Engineer: The target is General stress protein 17o from Bacteroidota.

Target sequence: MQQDIQLVLTVLLTGVISLSKAKTGETTVIAQVSIGQLDNGGFGLAVELDVNIPGVSIEEAQALTDQAHQICPYSNATRGNIEVKLAVTNN

Starting binder: SNLMDDEKRKKRDLKDFAPKAEKIEKKLDDPGASDADVAKVFDEGIAGTDSDNVKRMLRFFRKLVGKMPRDELKELLRIVKLAAQ

This is the structural model for those sequences.
């Protein structure tokens, strides 16, 4: 799960950046997956995705990440026992 | 239980993606293939699955035909195939 989501989101982000023609530095995606009590009070899976996109504004980094997230099957998990949090930086 | 089902479904989607990606990679390697020829293989893969996730990924990668070097597009497809293991 953790390695798979990092790989797929990285690939999709690379594609999104290419289509947008954004000039970025090397992007990184780090996924942390944990099991336990969610913010909604239920039991399930918490996924934190830390995405760093150097060389663009934080607003553009967020937009590029949101586009990749919409395509990604892991990020589009819709069952109530999975929570996904995105943290985007541009360092 | 729903967590296990969601994870297994994502893995099945990636395993469904993999053989379609292989056909596309072979077409990308064909020096006689036009970008339209490559796009046709993408369309065959899209028609060959009932998975919305797989269709969405293939439609996205299809947009990259002619927008990035073929070696780069092949590498992206290969990485997603590795995630299917």
């Amino acid at each position: 799960m953790q390695q798979d989501i990092q790989l797929v989101l990285t690939v999709l982000l690379t594609g999104v950046i290419s289509l947008s023609k954004a000039k970025t530095g090397e992007t990184t995606v780090i996924a942390q997956v944990s099991i336990g009590q969610l913010d909604n009070g239920g039991f399930g899976l918490a996924v934190e995705l830390d995405v760093n996109i150097p060389g663009v504004s934080i607003e553009e980094a967020q937009a590029l990440t949101d586009q990749a997230h919409q395509i990604c099957p892991y990020s589009n998990a819709t069952r109530g026992n999975i929570e996904v949090k995105l943290a985007v930086t541009n360092n | 239980s729903n967590l296990m089902d969601d994870e297994k479904r994502k893995k099945r989607d990636l395993k469904d993606f993999a053989p379609k990606a292989e056909k596309i990679e072979k077409k990308l390697d064909d020096p006689g293939a036009s970008d339209a020829d490559v796009a046709k293989v993408f369309d065959e893969g899209i028609a060959g699955t009932d998975s919305d996730n797989v269709k969405r990924m293939l439609r996205f990668f299809r947009k990259l035909v002619g927008k990035m070097p073929r070696d780069e597009l092949k590498e992206l497809l290969r990485i997603v195939k590795l995630a299917a293991q």

All structures and binding effects here are computed predictions, not experimental measurements.

In the binder's fourth helix, Val80 packs against the target's Val11. What verdict would you give V80M for binding?

Analyst: Favourable; predicted binding goes up, and this design becomes the incumbent. Met80 keeps target Val11 and also reaches Val8. The longer nonpolar side chain probably covers more of this hydrophobic helix face.

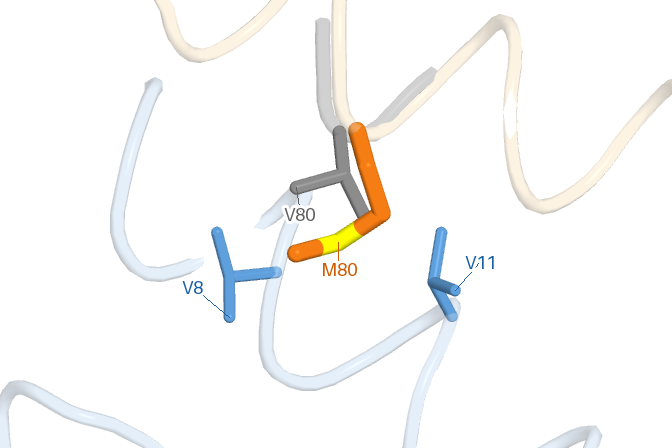
V80M beside target Val8 and Val11, with the old side chain gray, the new one orange and target residues blue. Throughout, dashed lines are the polar contacts of just the one model drawn; the text goes by what most predictions agree on, which may be fewer bonds.

Engineer: Lys10, in the binder's first helix, rests on target Pro73 and Tyr74. Is K10I likely to gain or lose affinity?

Analyst: Likely to gain, so it joins M80 in the incumbent. Ile10 touches the same residues. Their rings presumably suit a compact hydrophobic neighbour better than a flexible, charged one.

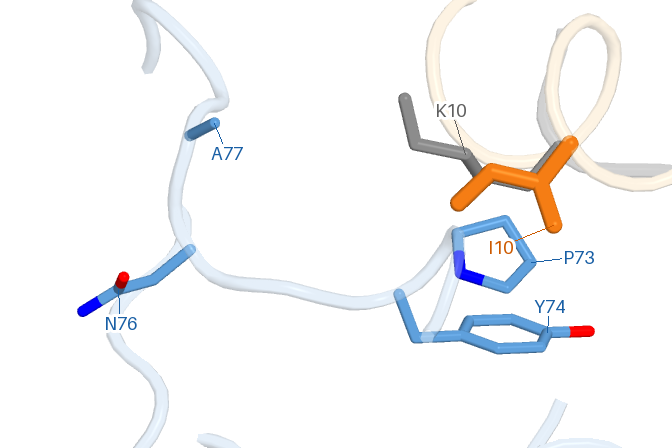
K10I with target Pro73, Tyr74, Asn76 and Ala77.

Engineer: Met57, in the binder's third helix, also lies against target Pro73. Does M57T leave binding intact?

Analyst: No, it severely impairs predicted binding, so Met57 stays. Thr57 only grazes target Ile71 and Pro73. It is probably too short and polar to replace methionine's packing, and its branched shape is less suited to a helix.

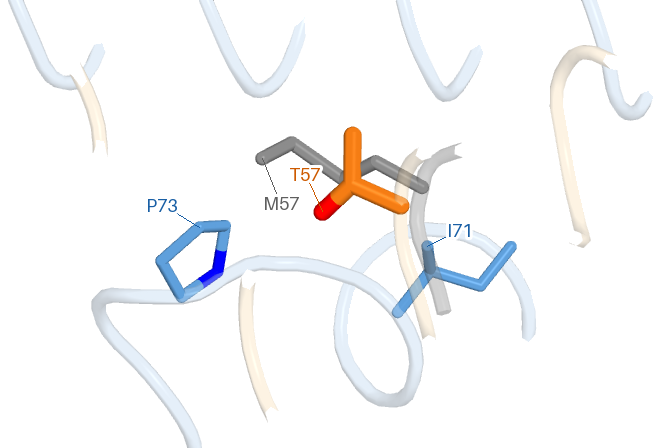
M57T with target Ile71 and Pro73.

Engineer: Binder Lys11, in the first helix, forms a salt bridge with target Asp4. Is binding gained or reduced with K11G?

Analyst: Neither; the prediction is about the same, and the incumbent stands. Gly11 has no steady contact with the target. The salt bridge apparently adds little, as is common when water competes for both charges.

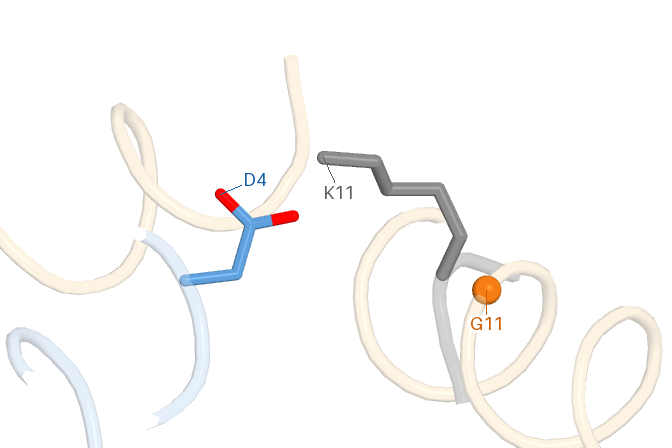
K11G with target Asp4.

Engineer: Further along that helix, binder Leu14 touches target Val8. How would you judge L14Y?

Analyst: Strongly unfavourable; predicted binding drops sharply, and Leu14 is kept. Tyr14 reaches target Pro73 as well as Val8, but binder Phe61, Lys67 and Ala83 lose their contacts with target Leu12, Leu19 and Leu7, respectively. The bulky ring may disturb how the neighbouring helices sit.

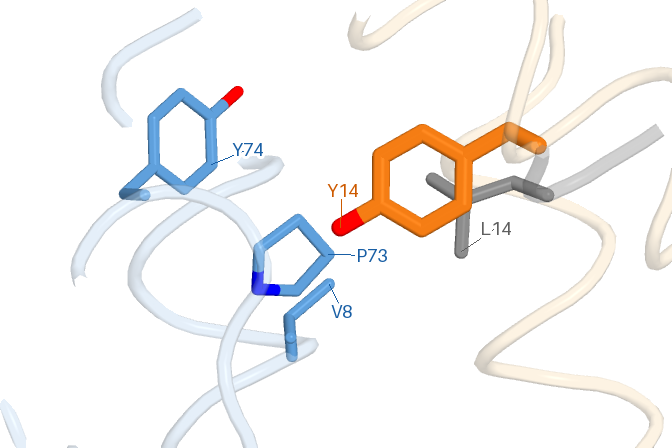
L14Y with target Val8, Pro73 and Tyr74.

Engineer: Binder Phe60, in the third helix, packs on target Leu12, Gly15, Val16, Leu19 and Ile71. Binder Leu76, in the fourth, meets target Val11 and Thr14. Are F60Y and L76K together likely to gain or lose affinity?

Analyst: Likely to lose a great deal, so neither is adopted. The complex has no reliable predicted arrangement, leaving no new contacts to read. Putting a hydroxyl or a charge into a largely nonpolar patch could be costly, but I can't separate the two changes.

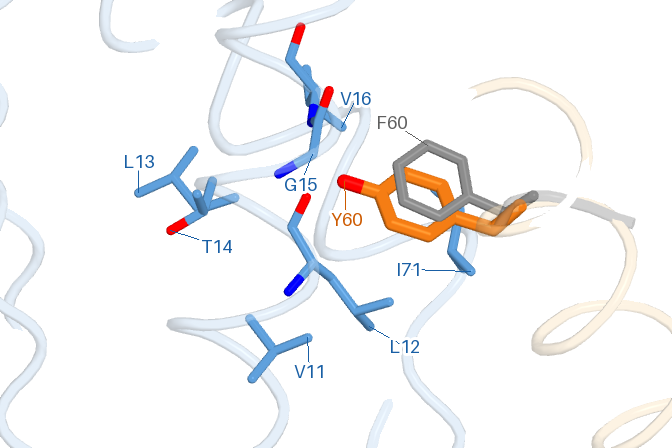
F60Y, laid onto the earlier design's pose, with target Val11 through Val16 and Ile71.

Engineer: Asp16, in the binder's first helix, has no steady target contact. Does D16E leave binding intact?

Analyst: Yes, predicted binding is essentially untouched, and the incumbent remains. Glu16 makes no steady contact either. Keeping the same charge away from the interface presumably gives the target little to respond to.

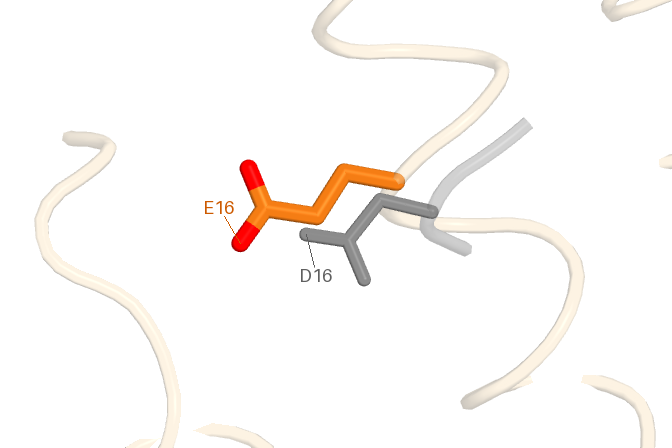
D16E, with no target residue close enough to draw.

Engineer: In the third helix, binder Leu64 sits against target Gly15 and Leu19. Is binding gained or reduced with L64F?

Analyst: Greatly reduced in the prediction, so Leu64 stays. Phe64 touches the same residues, but binder Phe60 and Lys67 both lose target Leu19. Glycine lets a neighbour come close to the target helix, and the larger ring may spoil that fit despite being hydrophobic.

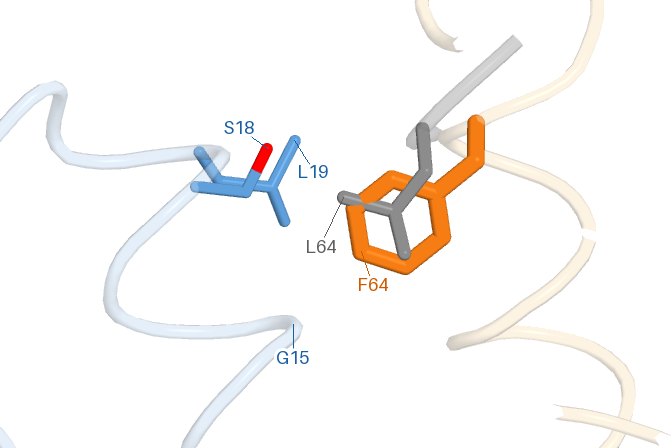
L64F with target Gly15, Ser18 and Leu19.

Engineer: Binder Glu7, in the first helix, touches target Met1, while binder Ile79, in the fourth, packs on target Leu7 and Val11. What is your verdict on E7L with I79K?

Analyst: Favourable; predicted binding rises, and both enter the incumbent. The binder's new Leu7 keeps target Met1 and adds Leu45. Lys79 retains isoleucine's partners, probably through its hydrocarbon stem. Target Asn81 also gains hydrogen bonds from binder Asp6 and the backbone of Ser1, plus packing from Leu3. Better nonpolar coverage at position 7 is plausible, but neither change is tested alone.

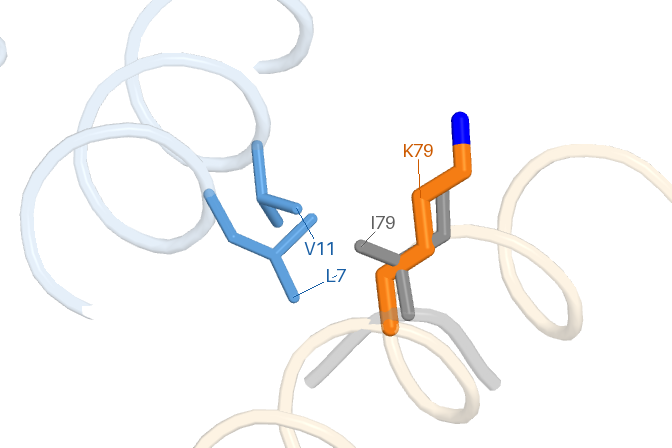
I79K with target Leu7 and Val11.

Engineer: Back to binder Leu76, against target Val11 and Thr14. Would L76M be expected to gain or lose affinity?

Analyst: Likely neither; affinity probably holds, and the incumbent keeps leucine. Met76 has the same partners, suggesting that a similarly sized nonpolar side chain serves equally well. Binder Lys67 loses target Leu19 at no evident cost.

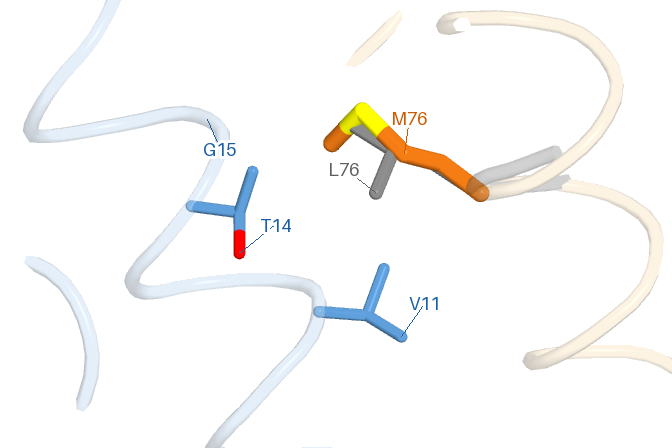
L76M with target Val11, Thr14 and Gly15.

Engineer: Binder Ile10 packs on target Pro73 and Tyr74. Binder Arg56, in the third helix, hydrogen-bonds to the backbone of target Ile71 and packs on Ile71 and Asn76. Does combining I10F with R56N leave binding intact?

Analyst: No, it impairs predicted binding, and both are dropped. Phe10 adds target Met1, Asp4, Ile5 and Val8 to its partners, but Asn56 has no steady contact, and binder Leu3 loses target Gly44 and Asn81. Asparagine may be too short to reach the backbone, or the phenyl ring may displace the first helix. Either change could be responsible.

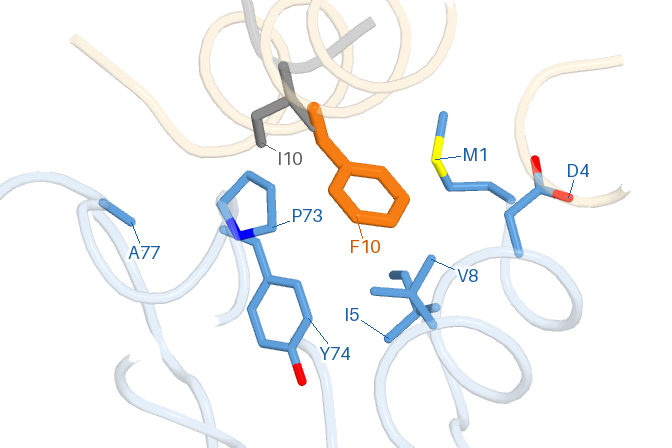
I10F with target Met1, Asp4, Ile5, Val8, Pro73, Tyr74 and Ala77.

Engineer: Binder Lys79 lies along target Leu7 and Val11. Is binding gained or reduced with K79H?

Analyst: Neither; it is predicted to stay about level, so Lys79 remains. His79 packs on the same residues. Isoleucine, lysine and histidine all make these contacts, which suggests a tolerant position at the edge of the patch.

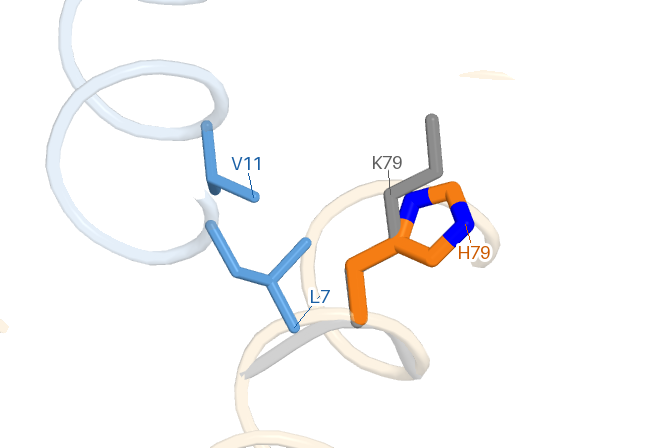
K79H with target Leu7 and Val11.

Engineer: In the fourth helix, binder Glu72 just brushes target Thr14, and Leu76 packs on target Val11 and Thr14. What verdict would you give E72T with L76M?

Analyst: Neutral; predicted binding is flat, and the incumbent holds. Thr72 has no steady contact, while Met76 keeps leucine's partners. Since L76M alone is also neutral, Glu72 probably contributes little.

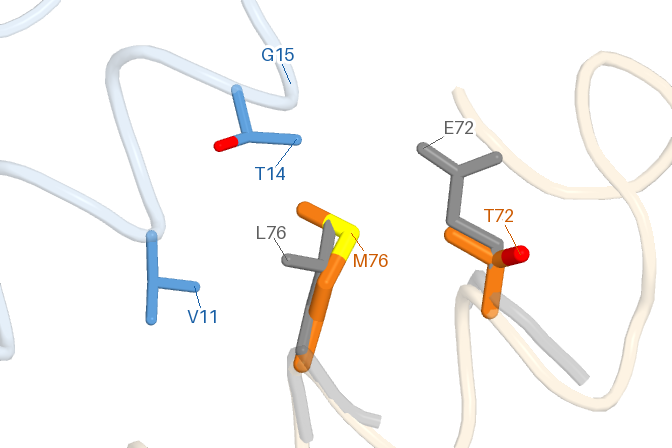
L76M and E72T with target Val11, Thr14 and Gly15.

Engineer: In the first helix, binder Asp6 hydrogen-bonds to and packs on target Asn81, and binder Arg9 grazes target Thr78. Is D6L with R9S likely to gain or lose affinity?

Analyst: Likely to lose, so neither is carried forward. Leu6 packs on target Ile82 instead, and Ser9 has no steady contact. Binder Ser1 and Leu3 also lose target Asn81, and Leu3 loses Gly44. Leucine's side chain cannot hydrogen-bond, so the network around Asn81 may be unravelling, though R9S could share the blame.

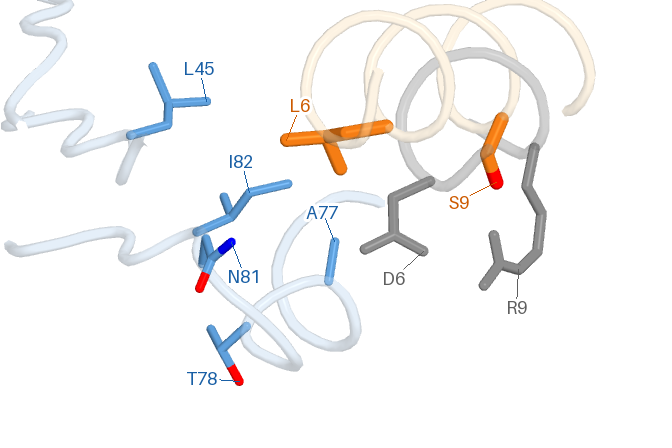
D6L and R9S with target Leu45, Ala77, Thr78, Asn81 and Ile82.

Engineer: Leu82, near the end of the binder's fourth helix, makes only glancing contact with target Leu7. Does L82E leave binding intact?

Analyst: Yes, it is essentially unchanged in the prediction, and the incumbent stays. Glu82 packs on target Leu7, probably with its stem, leaving the charge in water.

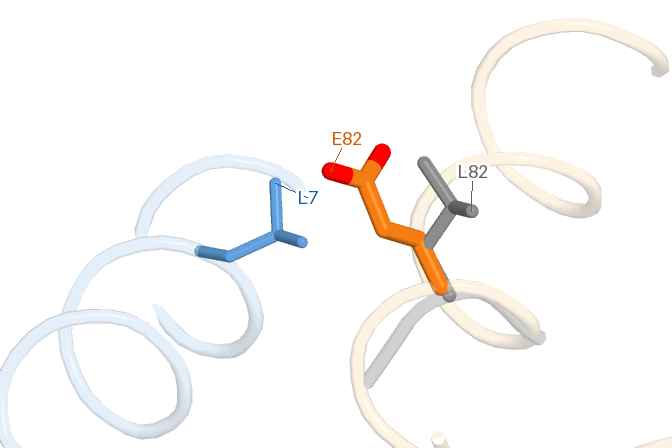
L82E with target Leu7.

Engineer: Binder Leu3, early in the first helix, packs on target Gly44, Leu45, Asn81 and Ile82. Binder Met80 covers target Val8 and Val11. Is binding gained or reduced with L3N and M80K?

Analyst: Predicted binding is sharply reduced, and both are discarded. Asn3 hydrogen-bonds to the backbones of target Phe43 and Asn81 and still touches Gly44, but loses Leu45 and Ile82. Lys80 keeps only target Val8. The new hydrogen bonds apparently cannot repay the lost hydrophobic packing, though each change's share is unknown.

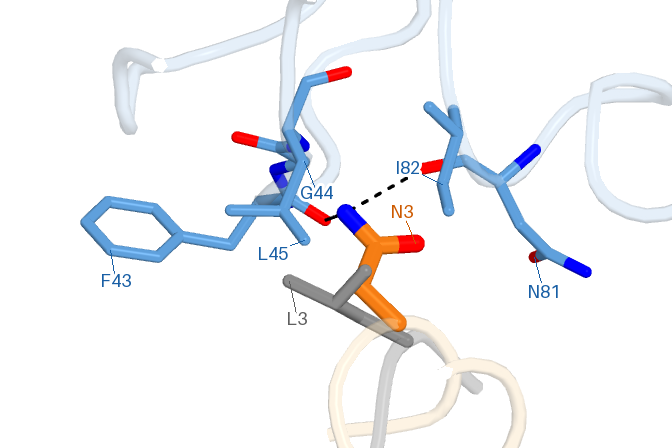
L3N with target Phe43, Gly44, Leu45, Asn81 and Ile82.

Engineer: Which design is best overall?

Analyst: The one carrying V80M, K10I, E7L and I79K. It is predicted to bind far better than the starting design, with a confidently modelled interface.

Final binder: SNLMDDLKRIKRDLKDFAPKAEKIEKKLDDPGASDADVAKVFDEGIAGTDSDNVKRMLRFFRKLVGKMPRDELKELLRKMKLAAQ

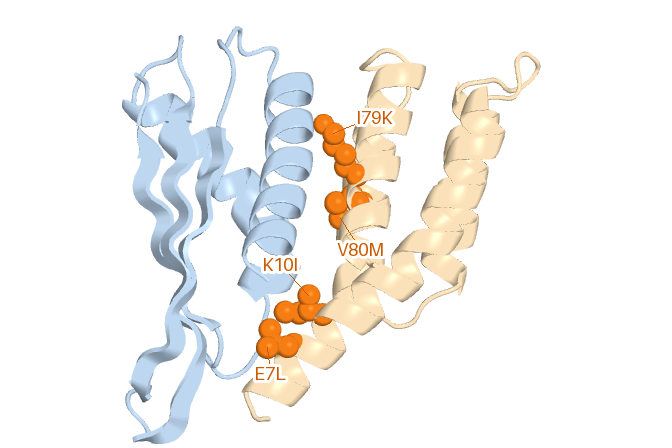
The final complex, with the target pale blue, the binder pale orange and side chains that differ from the start as orange spheres.

Engineer: So what does this target want from a binder?

Analyst: The predictions favour closely fitted hydrophobic side chains along the target helix from Val8 to Leu19, and around Pro73 and Tyr74. On the binder, single changes support methionine at 80, isoleucine at 10, methionine at 57 and leucine at 14 and 64. Position 76 takes leucine or methionine. Phe60 and Phe61 also lie on the hydrophobic patch, though their own contributions are not isolated.

Paired changes give weaker support for leucines at binder positions 3 and 7 near target Leu45, for Asp6 hydrogen-bonding to target Asn81, and for Arg56 reaching the backbone of target Ile71. Binder positions 11, 16, 72, 79 and 82 appear tolerant of the changes tried.

The predictions argue against aromatic bulk at 14 and 64, a short polar residue at 57 and, less certainly, polar or charged groups at 3, 60, 76 and 80. They favour keeping the existing nonpolar fit over adding contacts at its expense.